The target is a MerR HTH family regulatory protein from Bacteroidota; the sequence shown may be one domain of it. The binder is a nanobody, and both chains are numbered sequentially from their first residue.

Target sequence: MDTSKNISVAQCCTYYKIETTFVQSLNDYGLITLTQTEEEYFIDYDQLADLERFVHLHYDMDINLEGIEAITHLLNRVHDLQHEVKQLRRELGHGK

Starting nanobody, the first parent sequence: EVQLVESGGGLVQAGGSLRLSCVASGIDIDDAALAWYRQPPGNERDWVATILLEVTFYADSVKGRFTVSRDNAKNTLYLQMNSLEPEDTATYYCWDLMEKIWGQGTLVTVSS

Modelled complex:
Amino acid sequence: MDTSKNISVAQCCTYYKIETTFVQSLNDYGLITLTQTEEEYFIDYDQLADLERFVHLHYDMDINLEGIEAITHLLNRVHDLQHEVKQLRRELGHGK
Amino acid sequence: EVQLVESGGGLVQAGGSLRLSCVASGIDIDDAALAWYRQPPGNERDWVATILLEVTFYADSVKGRFTVSRDNAKNTLYLQMNSLEPEDTATYYCWDLMEKIWGQGTLVTVSS
């Protein structure tokens, strides 16, 4: 028995008022990982905050899946660069 | 401590203006994705506006009346609300999409 907390895709779609096909597409793009038990698909609870971001981008802002993938990639890239800048500034503070 | 703190809410007459602030502490607000939401009394939370990097997006109900801006030097996100209507009455929240955190909210009441 899996001890991880999760929610079925069907319940998730009802709660967020979204389409099952959208969640499947997120999985196809690798943005969300689904697990299957007995012919039903599930999402781990630790992914729900990411799902909320994708729901916002798609249903509030009318961005398609290709756009969400590109935006997610670019935002992660910006985050990584900001981390690198902070690291370099710390090294300059030690570089005397 | 990481948190977002909204302020600037209050009572205002219809047709008036307010500027809301969302001050970040414990993180840099120069992150790439920030949003404003609002929750009218007794209703669900509604999207107001989002800024992705330098590009701004608005819900149809606020276009032309509300403006989002960011001042990275002050670690602050702003919402300038003009031509306020009673329907704009709500608690306003800011949200950092990348850090996945919400503020505690600031109440705006627009009287007729």

Every structure and every binding effect described here is computed, not measured.

## Design 1: W95->Y and L97->F

Both mutations fall in CDR3. In the parent sequence, W95 packs against the target's H56, a helix residue. L97 lies against R53 and H56, and its backbone hydrogen-bonds to R53.

Together the mutations are predicted to be deleterious, so the parent sequence stays as it is. F97 keeps all the contacts of L97, and the binder's M98 gains packing on H79. Y95, however, loses its packing on H56 and makes only slight contact with E52 and R53. A likely reason for the loss is that tyrosine is smaller than tryptophan and covers less of this surface, although the pair does not separate the two effects.

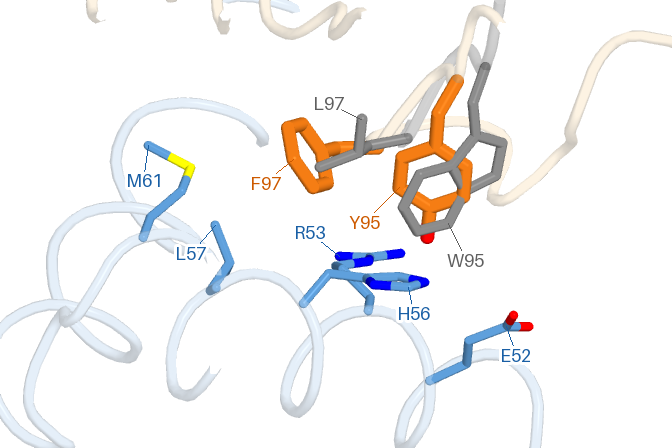
Close-up of W95->Y and L97->F, with the old side chains in gray, the new ones in orange and the target's E52, R53, H56, L57 and M61 in blue. Dashes in these pictures mark polar contacts in a single prediction; the discussion ignores those that don't recur across predictions.

## Design 2: K100->G

K100, near the end of CDR3, packs on the target's A49 and forms a salt bridge with D50. It also brings its positive charge close to that of R53. Glycine removes the whole side chain.

This single mutation is predicted to strengthen binding by a large margin, and G100 enters the parent sequence. The salt bridge is gone and only a light touch on A49 remains. Elsewhere, the binder's D31 now packs on Q82 and E44 on K17, while D30 loses a backbone hydrogen bond to Q82 and L52 its packing on M61. The gain probably reflects tight space beside A49, where having no side chain is worth more than the lost ion pair.

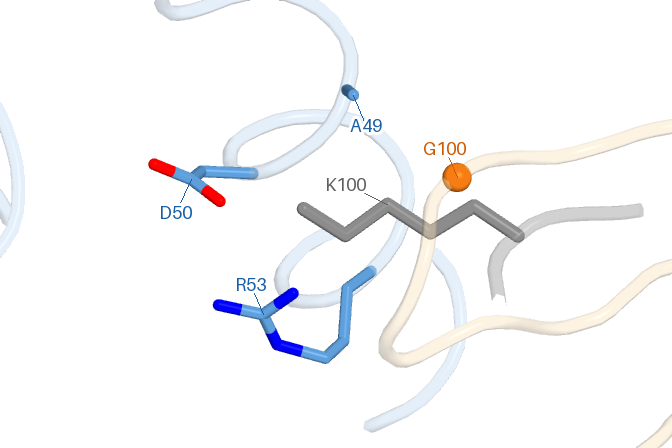
Close-up of K100->G beside the target's A49, D50 and R53.

## Design 3: A32->L and M98->Y

A32, in CDR1, has no steady contact with the target in the current parent sequence. M98, in CDR3, packs on R53 and L75. One mutation enlarges a small hydrophobic residue; the other replaces a flexible side chain with an aromatic ring that carries a hydroxyl group.

The pair is predicted to be advantageous, and both mutations are carried forward. L32 now packs on L75, V78 and H79. Y98 packs on L75, N76 and H79, hydrogen-bonds to N76, and makes a backbone hydrogen bond to R53. In exchange, D31 loses its contacts with H79 and Q82, and L53 loses V78. The likely benefit is a larger nonpolar and aromatic surface around L75 and H79, but the shares of the two mutations cannot be told apart.

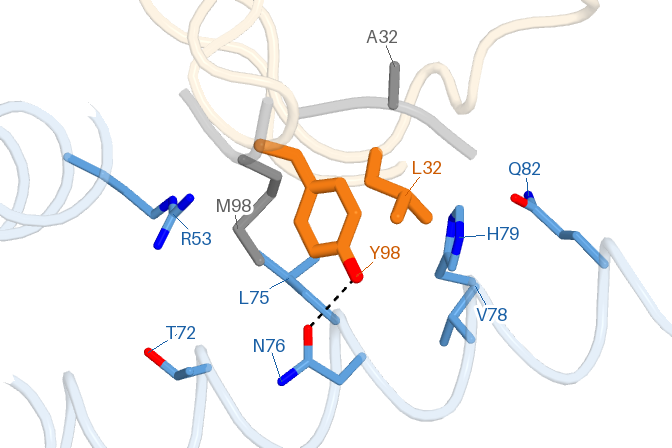
Close-up of A32->L and M98->Y with the target's R53, T72, L75, N76, V78, H79 and Q82.

## Design 4: T56->I

T56 is in CDR2 and has no steady contact with the target. Isoleucine is similar in size but gives up the hydroxyl group.

The mutation is predicted to be neutral, and the parent sequence is retained. I56 makes no steady contact either, which probably explains why the swap matters so little.

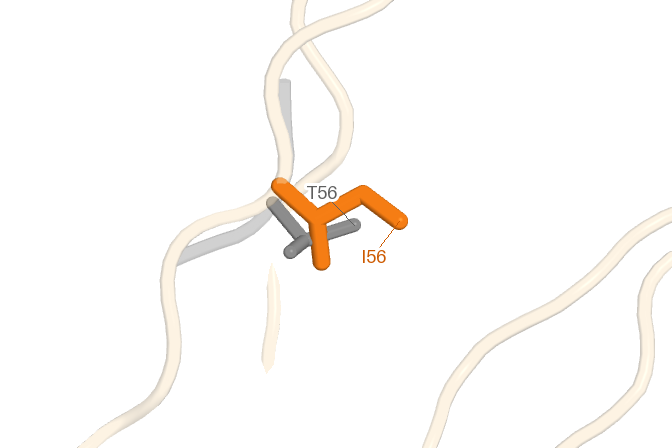
Close-up of T56->I, where no target residue is close enough to be drawn.

## Design 5: Y98->M and G100->F

This design changes two CDR3 positions. Y98 packs on the target's L75, N76 and H79, hydrogen-bonds to N76, and holds R53 through its backbone. G100 only grazes A49.

The combination is expected to reduce affinity severely, and neither mutation is kept. M98 retains only L75. F100 gains packing on A49 and E52, L53 regains V78, and L97 reaches H56. Against that, W95 no longer packs on R53, and W102 loses its hydrogen bond to E52. A large ring at position 100 may disturb these two neighboring tryptophans, though the change at 98 could be equally to blame.

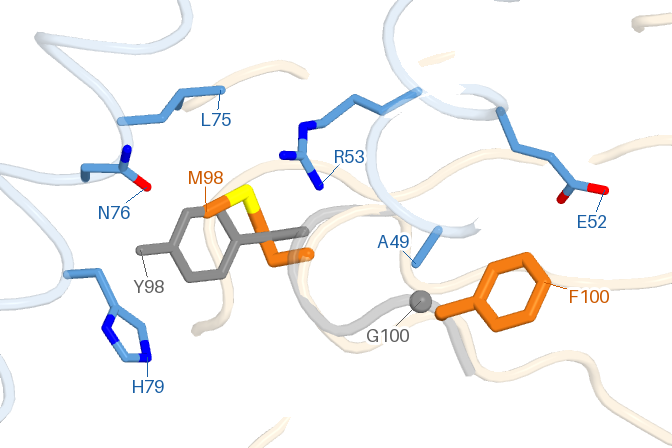
Close-up of Y98->M and G100->F with the target's A49, E52, R53, L75, N76 and H79.

## Design 6: A33->F and G100->N

A33, in CDR1, makes slight contact with the target's L75, and G100 does much the same with A49. Phenylalanine adds a large aromatic ring at the first position, and asparagine a modest polar side chain at the second.

The two together are predicted to weaken binding, and the parent sequence stands. This happens despite many new contacts: F33 packs on R53, H56, L57 and M61, N100 packs on A49, and L52 reaches I71 and L75. W95 loses both R53 and H56, while L97 trades R53 for H56. The bulk of F33 may push W95 out of place, but N100 prevents a firm assignment.

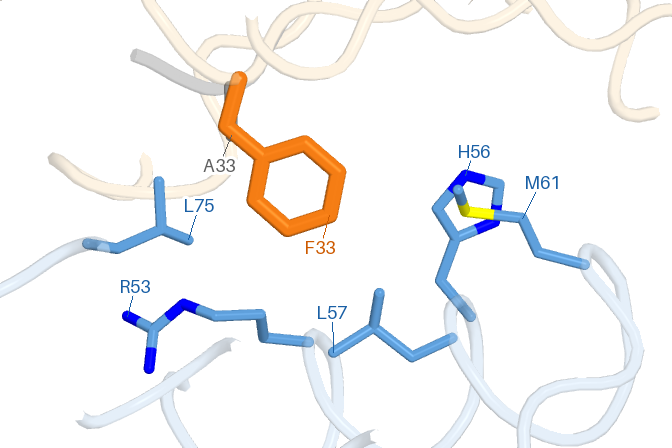
Close-up of A33->F with the target's R53, H56, L57, M61 and L75.

## Design 7: Y98->I and G100->H

Y98 again starts with its packing on the target's L75, N76 and H79, its hydrogen bond to N76 and its backbone bond to R53. G100 starts with its light touch on A49. The mutations put a branched aliphatic residue at 98 and an imidazole ring at 100.

The pair is predicted to be highly damaging and is not adopted. I98 keeps only faint contact with R53 and L75. H100 packs on A49 and E52 and hydrogen-bonds to E52, and L97 gains H56, yet W95 loses R53 and W102 loses its own hydrogen bond to E52. Isoleucine has no aromatic ring to lay against L75 and H79, which probably accounts for part of the drop; H100 may account for the rest.

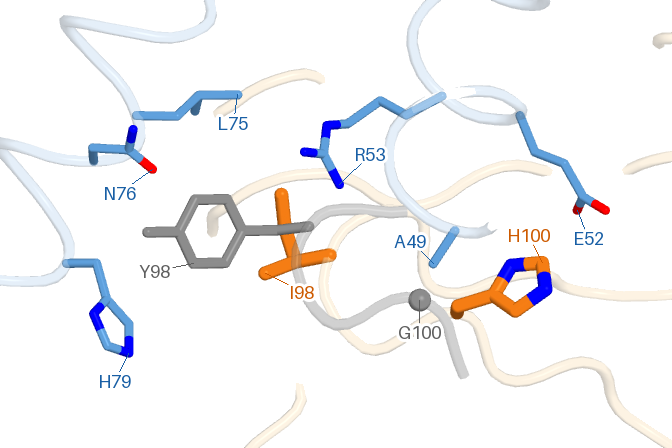
Close-up of Y98->I and G100->H with the target's A49, E52, R53, L75, N76 and H79.

## Design 8: L32->M and L97->I

L32 packs on the target's L75, V78 and H79. L97 packs on R53 and makes a backbone hydrogen bond to it. Both mutations exchange one hydrophobic side chain for another of similar size.

Even so, they are predicted to be deleterious as a pair, and the parent sequence does not change. M32 and I97 keep every contact of the residues they replace, so the contacts do not explain the result.

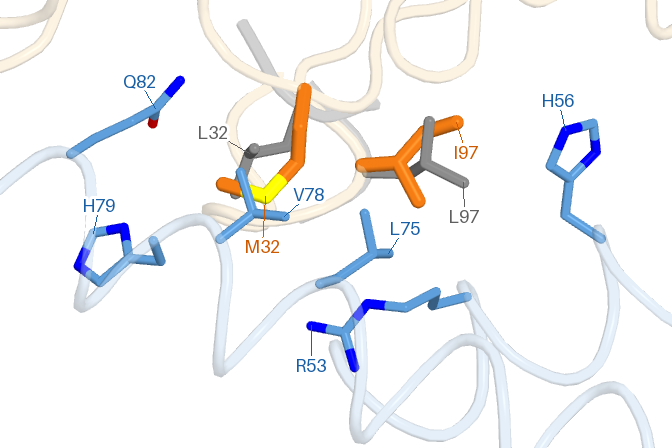
Close-up of L32->M and L97->I with the target's R53, H56, L75, V78, H79 and Q82.

## Design 9: L53->D and G100->Y

L53, in CDR2, packs on the target's L75, and G100 lightly touches A49. Aspartate brings a negative charge to the first position, and tyrosine a large polar ring to the second.

Binding is predicted to be greatly weakened, and both mutations are dropped. D53 has no steady contact with the target. Y100 packs on A49 and E52 and hydrogen-bonds to E52, while L97 gains H56. The losses are L32 from H79, W95 from R53, and the hydrogen bond between W102 and E52. A charged side chain is a poor partner for the hydrophobic L75, which may be part of the cause alongside Y100.

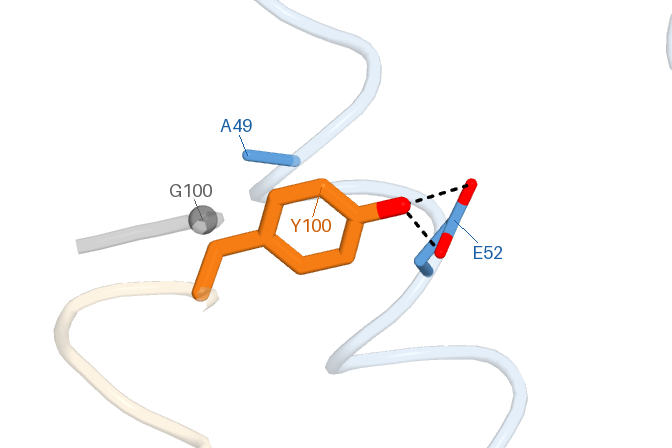
Close-up of G100->Y with the target's A49 and E52.

## Design 10: A33->V and L97->I

A33 makes only slight contact with the target's L75. L97 packs on R53 and hydrogen-bonds to it through the backbone. Valine is a little larger than alanine, and isoleucine moves the branch point of the side chain closer to the backbone.

The pair is expected to reduce affinity, leaving the parent sequence in place. V33 packs properly on L75, and I97 adds H56 to its existing contacts, but L53 comes away from L75. That one lost contact hardly accounts for the result, which the contacts leave largely unexplained.

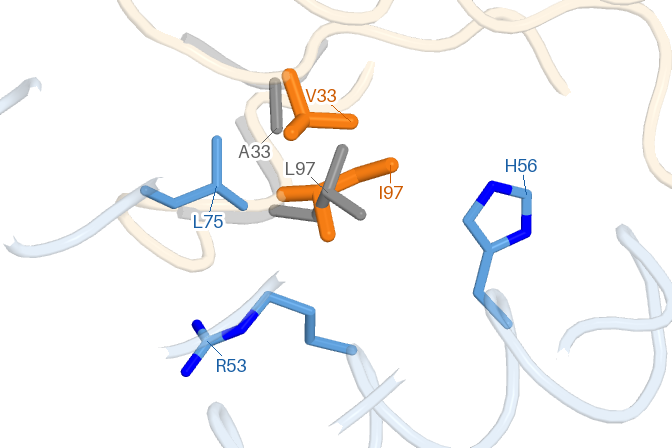
Close-up of A33->V and L97->I with the target's R53, H56 and L75.

## Design 11: E54->G and L97->A

E54, in CDR2, has no steady contact with the target. L97 has its packing on R53 and its backbone hydrogen bond to the same residue. Both mutations cut the side chain back.

Together they are predicted to be beneficial, and both join the parent sequence. G54 still touches nothing, and A97 keeps both of its links to R53. L52 now packs on L57, I71 and L75. The smaller side chains may let the loops settle more closely, but this design cannot show which mutation matters.

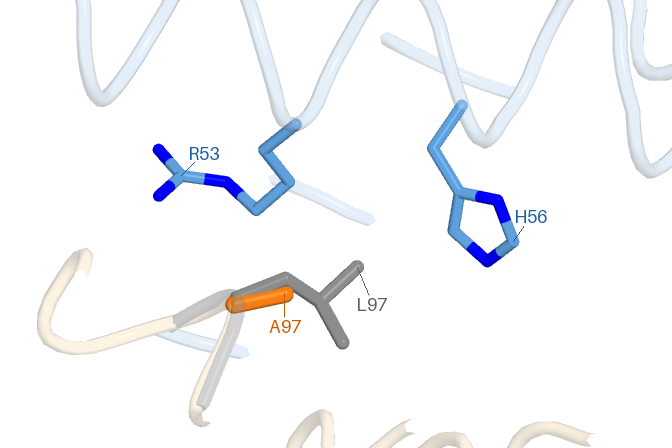
Close-up of L97->A with the target's R53 and H56.

## Design 12: A97->V and Y98->R

A97 packs on the target's R53 and bonds to it through the backbone. Y98 packs on L75, N76 and H79, with a hydrogen bond to N76 and a backbone one to R53. Valine restores some bulk at 97, and arginine replaces an aromatic ring with a long, positively charged chain.

The result is predicted to be severely deleterious, and the parent sequence is kept. V97 packs on R53 and H56 but loses its backbone hydrogen bond. R98 keeps its own backbone bond and finds H79, but leaves L75 and N76. L32 loses all three of its partners, while D31 gains Q82. A charged group probably suits the hydrophobic surface at L75 poorly, though V97 may contribute.

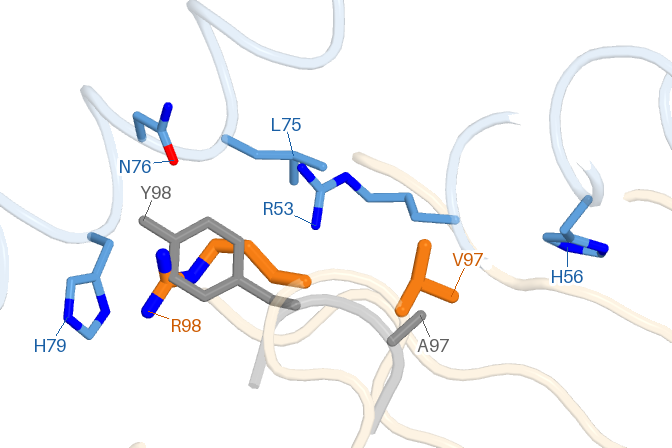
Close-up of A97->V and Y98->R with the target's R53, H56, L75, N76 and H79.

## Design 13: G100->I

G100 makes only slight contact with the target's A49. Isoleucine, tested here alone, adds a branched hydrophobic side chain.

The mutation is predicted to weaken binding drastically and is not carried forward. I100 does pack on A49, but W95 loses R53, and W102 loses both its packing on E52 and its hydrogen bond to it. The added bulk most likely displaces the two tryptophans.

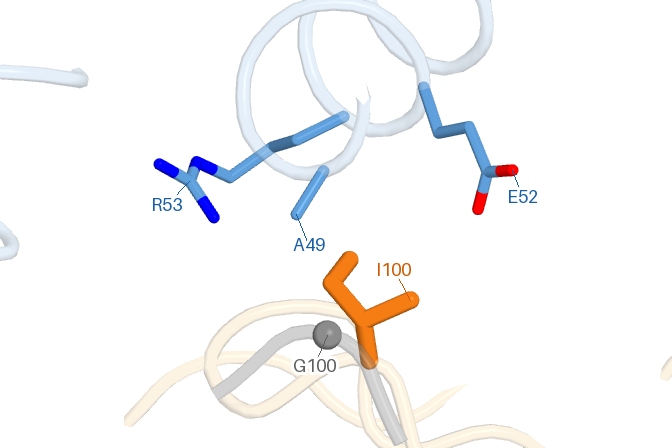
Close-up of G100->I with the target's A49, E52 and R53.

## Design 14: F57->I

F57, at the end of CDR2, packs on the target's M61. Isoleucine is hydrophobic too, but smaller and not aromatic.

The change is predicted to be tolerated, with no clear gain, so F57 remains. I57 still packs on M61, which suggests that this contact needs a hydrophobic side chain more than a ring.

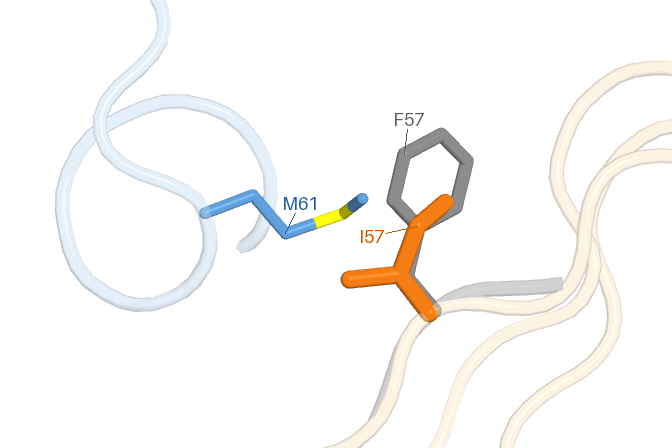
Close-up of F57->I with the target's M61.

## Design 15: Y98->F

This mutation removes only the hydroxyl group of Y98, which packs on the target's L75, N76 and H79 and hydrogen-bonds to N76. The backbone bond to R53 does not depend on the side chain.

Binding is predicted to be essentially unchanged, and the parent sequence keeps its tyrosine. F98 loses N76 but holds L75, H79 and the backbone bond. The ring therefore seems to matter more than the hydroxyl group.

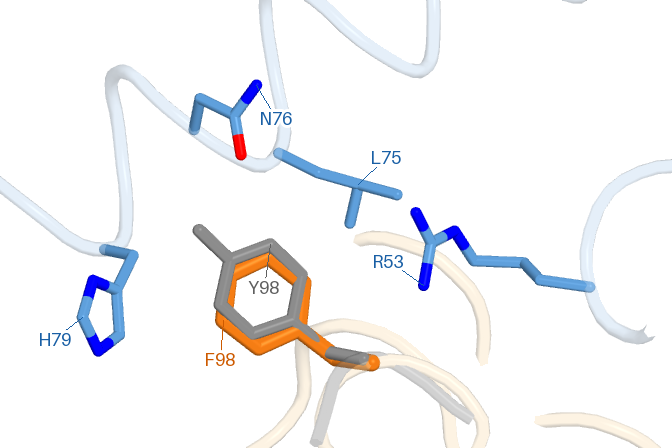
Close-up of Y98->F with the target's R53, L75, N76 and H79.

## Design 16: D31->S

D31, in CDR1, has no steady contact with the target. Serine is smaller and uncharged.

The mutation is predicted to be neutral and is not adopted. S31 makes no steady contact either. Nearby, D30 gains a salt bridge with K86, while L32 loses H79 and L53 loses V78; these small shifts may simply offset one another.

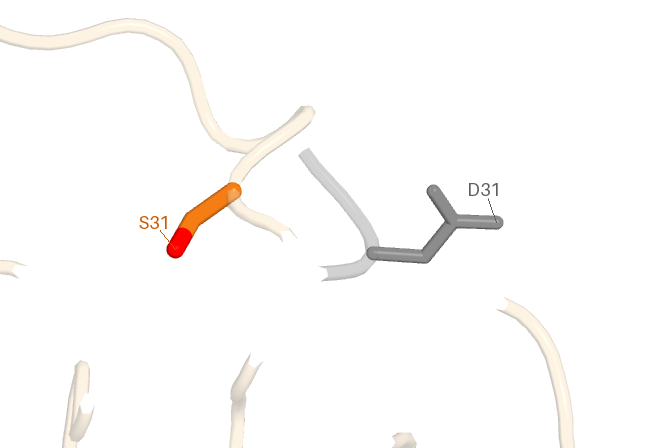
Close-up of D31->S, with the old binder laid onto the new pose and no target residue close enough to be drawn.

## The final sequence

The best design is the parent sequence left by design 11. It carries A32->L, E54->G, L97->A, M98->Y and K100->G, and is predicted to bind far more strongly than the starting nanobody, in a pose modelled with confidence.

Final nanobody: EVQLVESGGGLVQAGGSLRLSCVASGIDIDDLALAWYRQPPGNERDWVATILLGVTFYADSVKGRFTVSRDNAKNTLYLQMNSLEPEDTATYYCWDAYEGIWGQGTLVTVSS

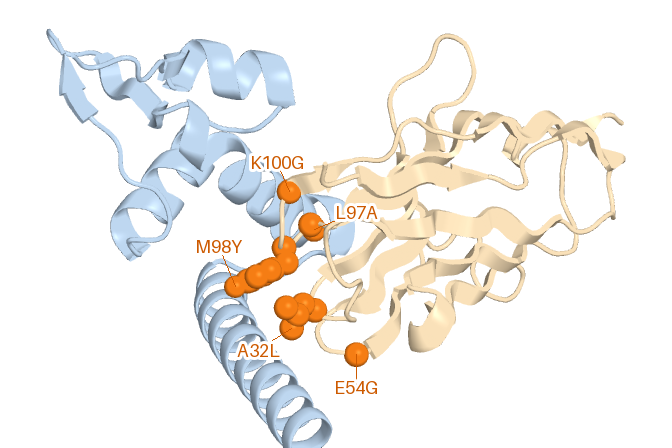
The whole final complex, with the target in pale blue, the binder in pale orange and the side chains that differ from the start as orange spheres.

## What this target wants from a binder

The predictions favor a hydrophobic and aromatic surface laid along the target's helices, with little bulk at the end of CDR3.

Position 100 gives the clearest lesson. Glycine is strongly favored over lysine and over isoleucine, each in a single-mutation comparison. Phenylalanine, asparagine, histidine and tyrosine also appear only in weaker designs, though always with a second mutation. New contacts with A49 or E52 do not compensate there, so W95 and W102 are best left undisturbed.

Position 98 favors an aromatic ring against L75 and H79. Tyrosine and phenylalanine are predicted to be equivalent, while methionine, isoleucine and arginine do poorly in paired designs. Position 97 seems to prefer alanine to larger hydrophobic residues, and position 95 tryptophan to tyrosine, but neither was tested alone.

In CDR1, leucine at 32 suits the patch formed by L75, V78 and H79, and a small alanine at 33 looks safer than valine or phenylalanine; both readings rest on paired mutations. In CDR2, position 53 probably needs a hydrophobic residue facing L75, and position 57 accepts either phenylalanine or isoleucine against M61. Positions 31 and 56 tolerate the changes tried and offer little to gain.

Other contacts are worth keeping, although no mutation tests them: Y37, W47 and T50 around H56, D60 and M61, L52 on L57, I71 and L75, and the acidic D28 and E44 facing the target's K86 and K17. What to avoid is charge against L75, bulk at position 100, and the assumption that more contacts mean stronger predicted binding.